# Shaping a minibinder against a UPAR/Ly6 domain protein

The target is a UPAR/Ly6 domain-containing protein from Henosepilachna vigintioctopunctata, and the sequence used may be a single domain of it.

Target sequence: MDSLPRNEFINVYVRNLRECAEVCQKCTSSNSNSNCKYGGLYREEDCPNGKKTCYRMSYTLNGEKVYQRGCNNDNFCNSQRQRSDIQVLQCYQCTEYFCNTGTLI

Starting design: NDNYDKLTPAQQLNHYLVLIFVRDILRYLKAIGASEEQLQKVRAIHKEFRKKYYGNATVESLKALIKEIADVFGSDEIRKELEKIMRKVFGL

Predicted starting complex, target first:
């Protein structure tokens, strides 16, 4: 009988369920001089249920480079890479409060 | 958020630094083993602070925020560490 692995499993499981972003940086811009590219002085959004992962992404659409940050589900970056109408340049996800402030290229 | 667009550039920076401050606080509290219940209380304290001082946090209000958060843990040592984080984030 092994109760120690059960306790460690419960603690790990509960800890993993608690790693949800409640707040993320929010922006969209096609301006390469914008704070949306650099992650500076941009606003936040509260993440709705089912969308508690922060992301930051750059992509091209019709020859225009676009920078975007916000809340979404944990499959967002994979789903964007499957789109035929854009080319994803960078897409990162994280689950900490306001964690998506890194620079995009 | 429509309130953000009404802020001056200085107030936008103030707001951003408060968000970074809270992120750094939560990282520290997690690292020292804060429970999820304690972290939920801290997030609630911050949510009310954000409503009240959106873009207009002062040293006085930040110290009050620190005290309120530290009281969740009953720890003057945590209060001192949160003040160090405040000084780092706000360049004090």

The 92-residue binder lays helix 1 across the target's loops at Gly39 to Arg43 and Glu96 to Phe98. Helix 2 reaches the target's Glu22, Asp46 and Tyr97, while binder loops meet its Leu41 to Glu44. All structures here are computed, and every verdict on binding is a prediction from a modelled interface, not a measurement. Each round alters the best design so far and is judged against it.

## Helix 1 and the flanking loops

Problem, round 1: What do R23Q and R27I do together in helix 1?

Solution: The modelled interaction gets weaker. Gln23 hydrogen-bonds to the target's backbone but loses arginine's packing against target Tyr97 and Phe98 and its bond to Thr101. Ile27 cannot keep the salt bridge to target Glu96. Either loss could be responsible, and neither change stays.

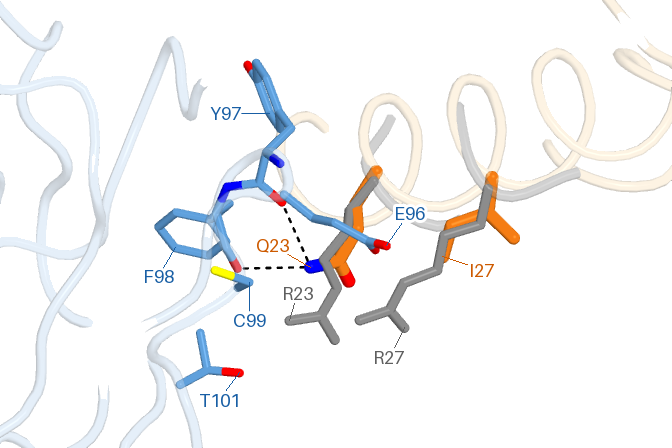
R23Q and R27I near target Glu96, Tyr97 and Phe98, with old side chains gray, new ones orange and target residues blue. Each close-up shows one of several predicted models, with close polar atoms joined by dashes; some don't hold up in repeat predictions, and the text doesn't count them.

Problem, round 2: How does Y16L, also in helix 1, fare?

Solution: It underperforms in silico and is dropped. Leucine still rests on target Leu41 and Phe98, but loses the packing on Gly40 and the hydrogen bond to Gly39's backbone. Hydrophobicity alone seems a poor substitute for tyrosine's broad ring and hydroxyl.

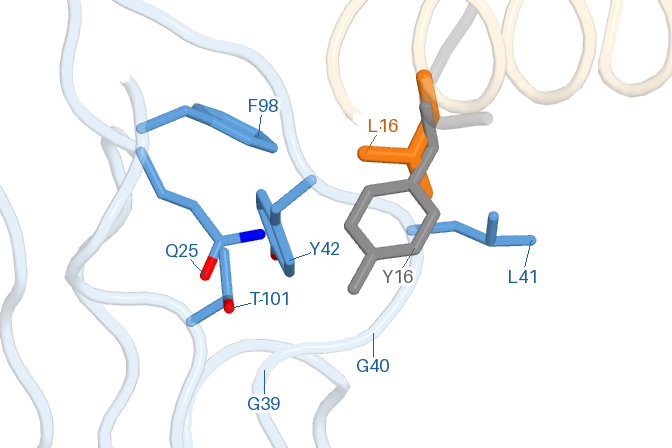
Y16L beside target Gly39, Gly40, Leu41 and Phe98.

Problem, round 3: What follows from the loop change Y54R?

Solution: Predicted affinity holds level, so tyrosine stays. Its hydrogen bond to target Glu44 becomes a salt bridge, and binder Lys30 pairs with target Glu19. Charge pairs must pay for shedding water, which may cancel their benefit.

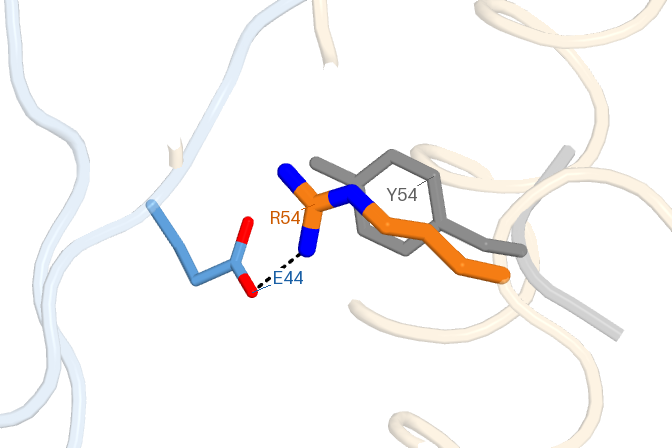
Y54R beside target Glu44.

Problem, round 4: What happens when L13M accompanies Y16T in helix 1?

Solution: The pair is expected to reduce affinity and is set aside. Met13 sits against target Leu41 as leucine does, but short Thr16 only grazes the surface tyrosine covers. Given round 2, position 16 is the likelier cause.

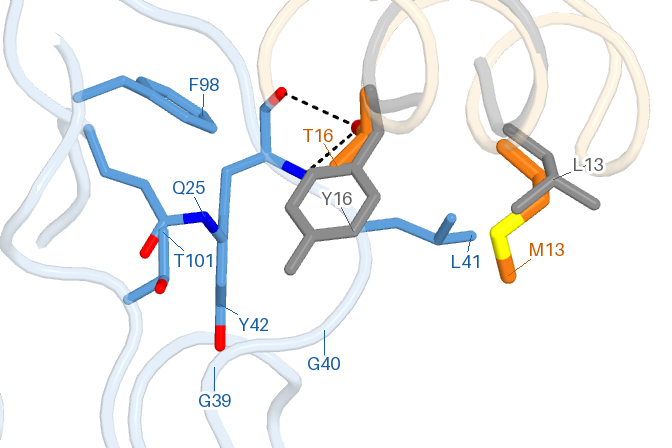
Y16T and L13M near target Gly40, Leu41 and Phe98.

Problem, round 5: What is the effect of Y4F in the N-terminal loop?

Solution: The model sees little difference, and Tyr4 remains. Phenylalanine keeps the packing against target Tyr42 and Arg43 without the hydrogen bond to Leu41's backbone, suggesting that this bond adds little.

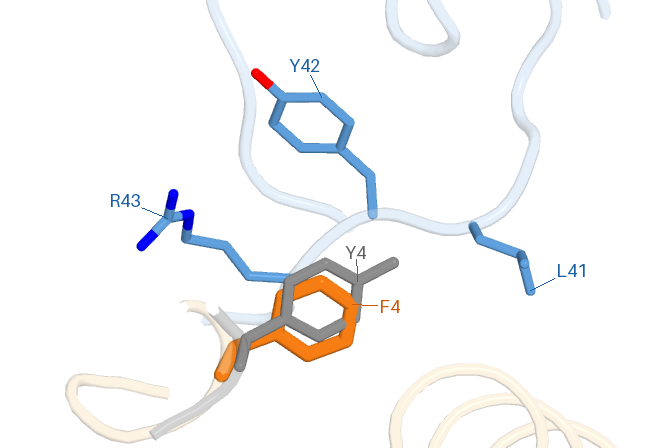
Y4F beside target Leu41, Tyr42 and Arg43.

## The face formed by helices 1 and 2

Problem, round 6: How do R27Y in helix 1 and E36T in helix 2 perform?

Solution: Together they underperform in silico and are discarded. Thr36 gains packing against target Leu17, but Tyr27 forfeits the salt bridge to target Glu96. As in round 1, that charge pair may matter, though neither round isolates it.

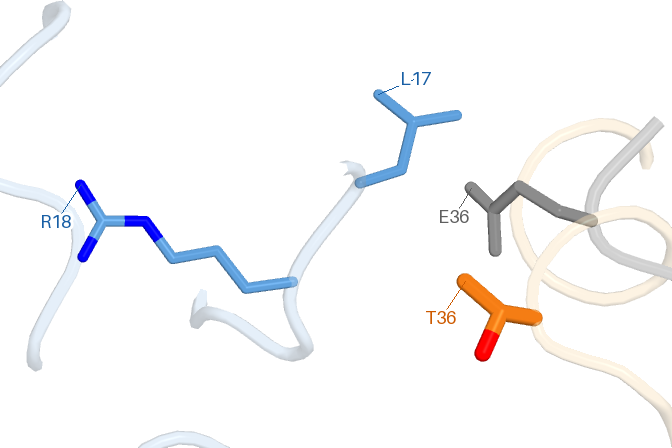
E36T near target Leu17 and Arg18.

Problem, round 7: What does R23F do in helix 1?

Solution: Predicted affinity falls sharply, so Arg23 stays. The variant cannot be placed reliably on the target. Arginine both lies against target Tyr97 and Phe98 and donates hydrogen bonds, a combination that a rigid, nonpolar ring probably cannot replace.

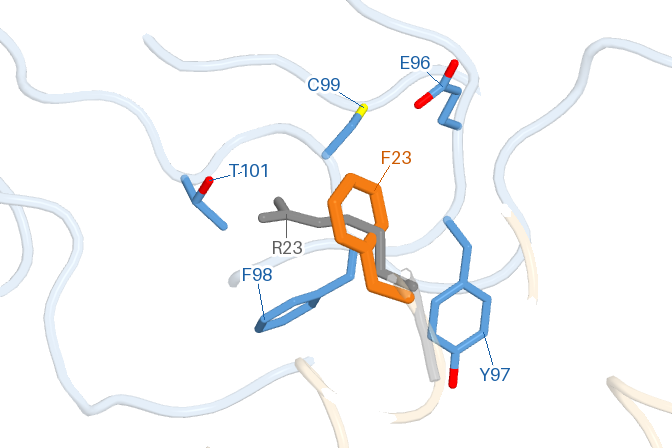
R23F near target Tyr97, Phe98 and Thr101.

Problem, round 8: What comes of combining L19K and V22S in helix 1?

Solution: The modelled interaction gets much weaker, and both are dropped. No trustworthy binding arrangement emerges. Binder Leu19 normally nestles against target Glu44, Tyr97 and Phe98, and binder Val22 against Tyr97. Burying lysine's charge there could be costly, but serine's share is unknown.

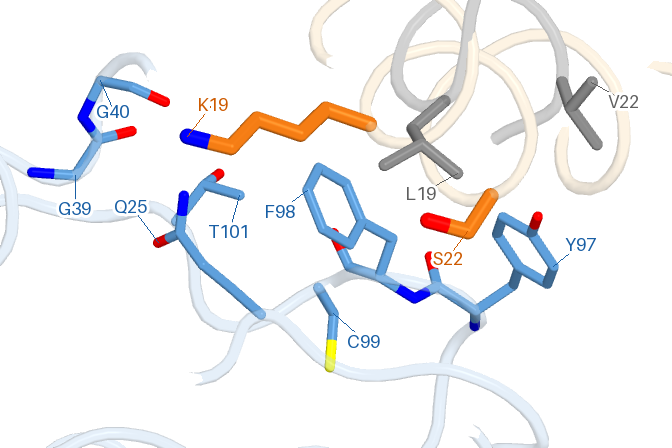
L19K and V22S laid onto the earlier design's pose, near target Tyr97 and Phe98.

Problem, round 9: How does R43L in the binder's helix 2 compare?

Solution: It outperforms in silico and is carried forward. Arginine packs only against target Glu22, whereas leucine also reaches Leu17 and Tyr97. Binder Lys30, Ala34 and Glu36 gain contacts along target Asn16 to Arg18. An uncharged, hydrophobic side chain apparently suits this partly nonpolar patch.

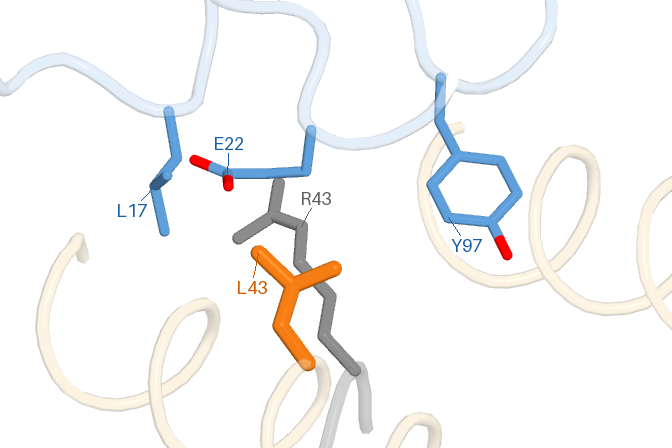
R43L among target Leu17, Glu22 and Tyr97.

## The N-terminal loop and the patch around target Leu17

Problem, round 10: What does D2F do near the N-terminus?

Solution: Expected affinity is essentially unchanged, so Asp2 remains. Its salt bridge to target Arg43 disappears, and phenylalanine merely brushes target Glu44. This bridge looks dispensable.

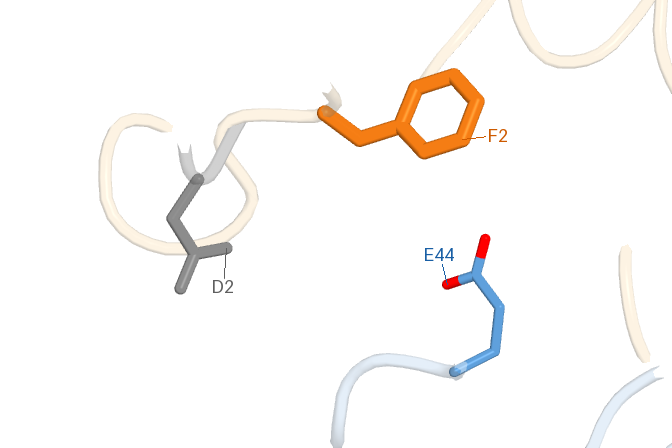
D2F near target Glu44, with the old binder laid onto the new pose.

Problem, round 11: What follows the charge reversal K30E in helix 1?

Solution: It is expected to reduce affinity and is not kept. Lys30 hydrogen-bonds to target Leu17's backbone and engages Arg18, while glutamate makes no lasting contact. Binder Ala34 and Glu36 lose their hold here too, so lysine may steady the whole edge.

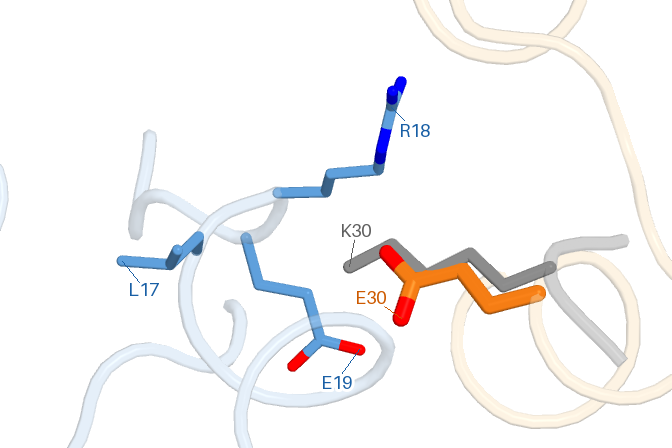
K30E near target Leu17, Arg18 and Glu19.

Problem, round 12: How does L43Y fare in helix 2?

Solution: The two designs are about even in silico, and leucine stays. Tyrosine packs only against target Glu22, and several neighbouring contacts vanish. The contacts do not explain the tie, but shedding arginine's charge may matter more than leucine's exact fit.

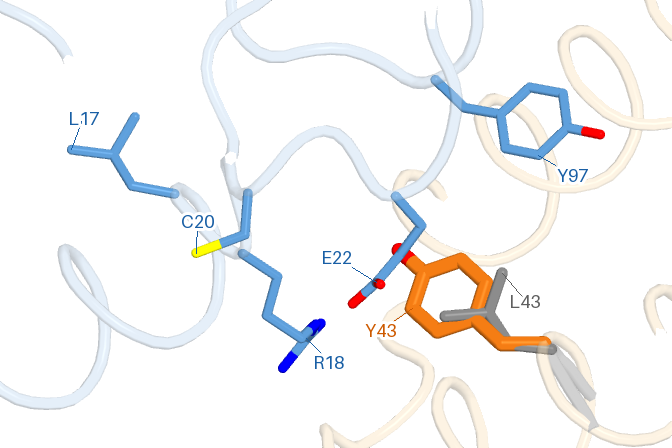
L43Y near target Leu17, Glu22 and Tyr97.

## Contacts on and around target Tyr42 and Tyr97

Problem, round 13: What do Y4D in the N-terminal loop and H46M in helix 2 produce?

Solution: The modelled interaction gets stronger, and both changes are adopted. Asp4 trades tyrosine's packing and backbone bonds for a salt bridge to target Arg43. Met46 gives up histidine's contact with target Tyr97, while binder Arg50 settles against target Val23 and Glu44. Neither change can claim the gain alone.

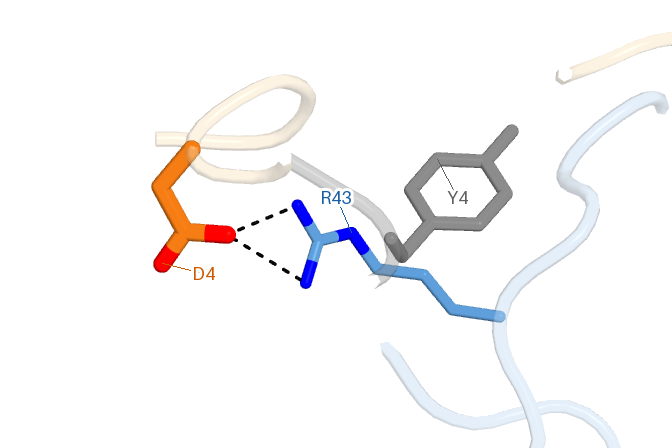
Y4D beside target Arg43, with the old binder laid onto the new pose.

Problem, round 14: What happens with Y16D in helix 1 and L39Y in helix 2?

Solution: They underperform badly in silico and are dropped. The binder shifts: Asp16 bonds to target Tyr42's backbone, but both it and binder Ile20 lose target Phe98. Tyr39 only skims target Leu17, where leucine packs. Both changes may contribute, and the result fits the earlier losses at position 16.

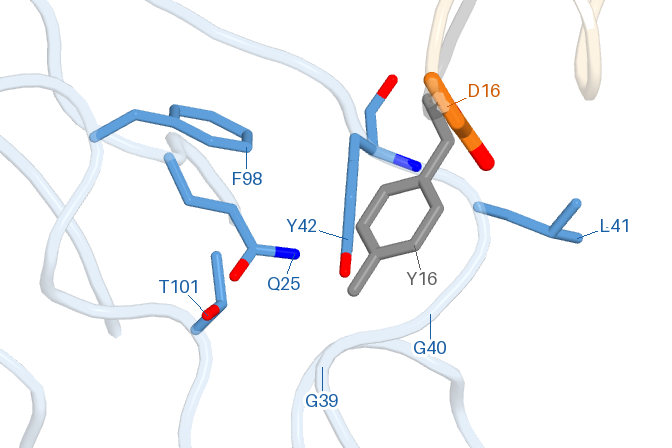
Y16D near target Leu41, Tyr42 and Phe98.

Problem, round 15: How do H15F in helix 1 and E36G in helix 2 compare?

Solution: They are expected to reduce affinity greatly, so neither stays. Phe15 keeps histidine's packing but cannot hydrogen-bond to target Glu44. Gly36 loses glutamate's contacts with target Leu17 and its salt bridge to Arg18, and may also loosen the helix. The two effects cannot be separated.

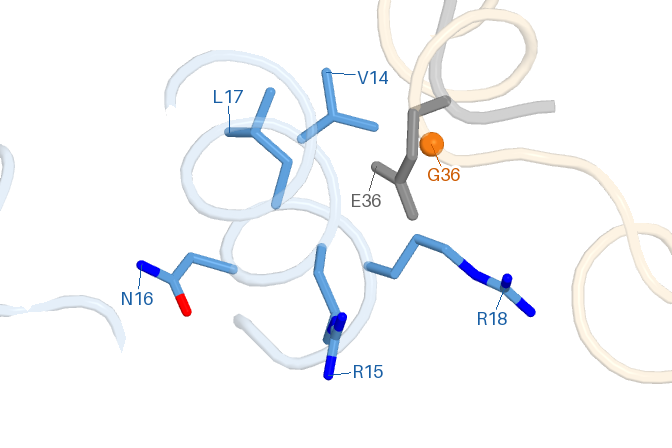
E36G near target Leu17 and Arg18.

Problem, round 16: What results from D5E in the N-terminal loop with V22N in helix 1?

Solution: This pair is expected to enhance affinity and joins the best design so far. The longer Glu5 keeps the salt bridge to target Arg43 and adds packing against it. Asn22 retains valine's contact with target Tyr97 and adds a hydrogen bond. Either could help, despite some lost contacts at target Leu17 and Val23.

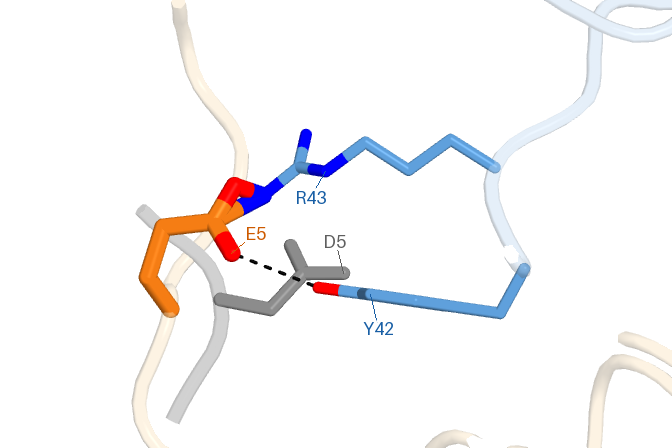
D5E beside target Tyr42 and Arg43.

## Positions across the helices and loops

Problem, round 17: What does L13Q in helix 1 do alongside the loop change Y54R?

Solution: The modelled interaction barely moves, and neither is adopted. Position 13 has no stable target contact with either side chain. Arg54 exchanges tyrosine's packing on target Tyr42 for a salt bridge to Glu44, apparently an even trade.

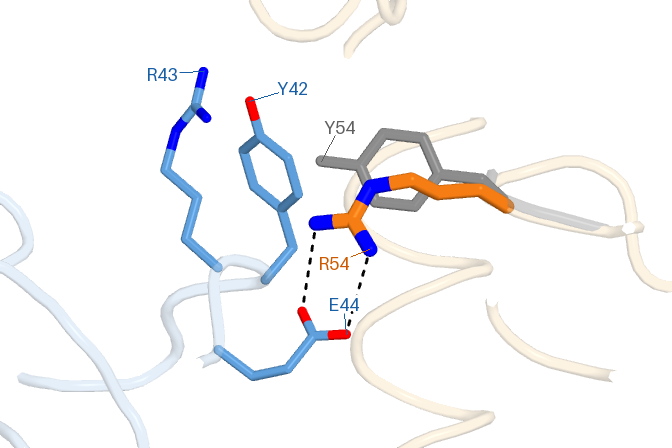
Y54R near target Tyr42, Arg43 and Glu44.

Problem, round 18: How do N3E in the N-terminal loop and N22E in helix 1 perform?

Solution: Predicted affinity drops, and both are discarded. Position 3 stays clear of the target, and binder Glu22 keeps asparagine's contacts with target Tyr97. Binder Glu5 loses its salt bridge, but the contacts give no clear explanation. Added negative charge near an acidic surface is one possibility.

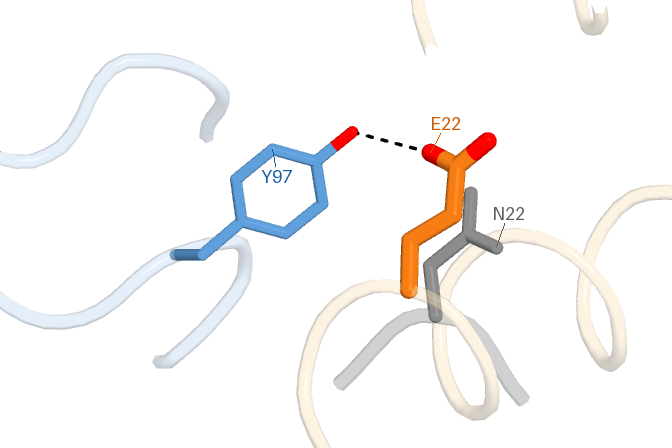
N22E beside target Tyr97.

Problem, round 19: What is the effect of K80E in helix 4?

Solution: It performs about equally in silico, so lysine stays. Neither side chain engages the target. Binder Glu5's salt bridge disappears here too, which suggests its loss alone does not explain round 18.

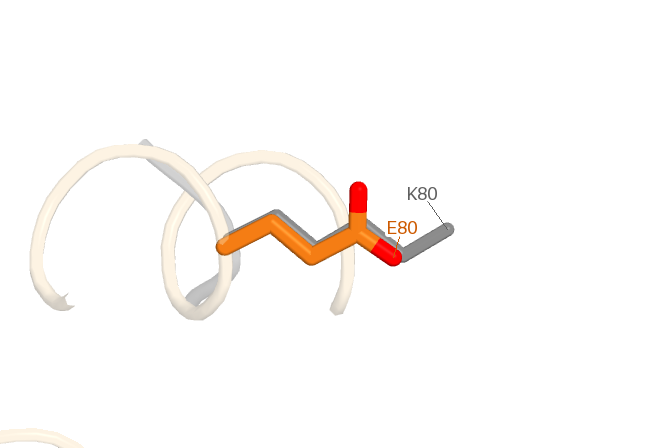
K80E, with no target residue close enough to be drawn.

## What this target wants

The best design overall comes from round 16 and carries Y4D, D5E, V22N, R43L and H46M. It far outperforms the start in silico, and its interface is modelled with confidence.

Final design: NDNDEKLTPAQQLNHYLVLIFNRDILRYLKAIGASEEQLQKVLAIMKEFRKKYYGNATVESLKALIKEIADVFGSDEIRKELEKIMRKVFGL

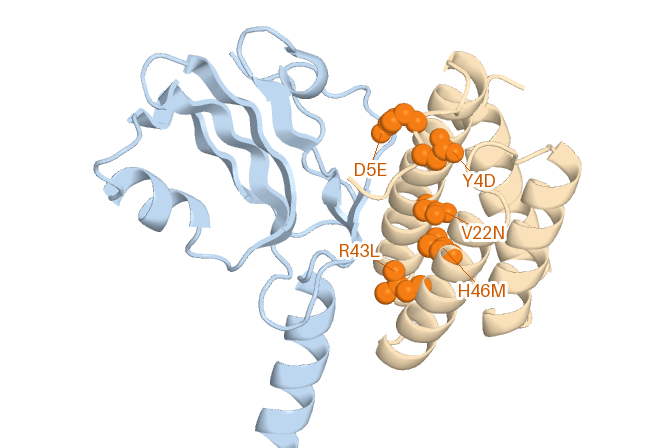
The whole final complex, with the target pale blue, the binder pale orange and side chains that differ from the start as orange spheres.

The predictions favor a helix 1 that covers target Tyr97 and Phe98. Binder Tyr16 supplies a broad ring, Arg23 a long polar side chain, and Leu19, Ile20 and Leu26 nonpolar packing. Lys30 holds the edge at target Arg18, and binder position 43 does better with leucine or tyrosine than with arginine.

With less certainty, since these changes come in pairs, the predictions favor acidic residues at binder positions 4 and 5 near target Arg43, neutral Asn22 against target Tyr97, and Met46. They also support keeping binder His15, Arg27 and Glu36, which face target Glu44, Glu96 and Leu17 respectively.

The models argue against shrinking binder position 16, putting phenylalanine at 23 or reversing the charge at 30, and more tentatively against lysine at 19 or glutamate at 22. The changes tried at 2, 54 and 80 make little predicted difference, and a new salt bridge is no guarantee of a gain.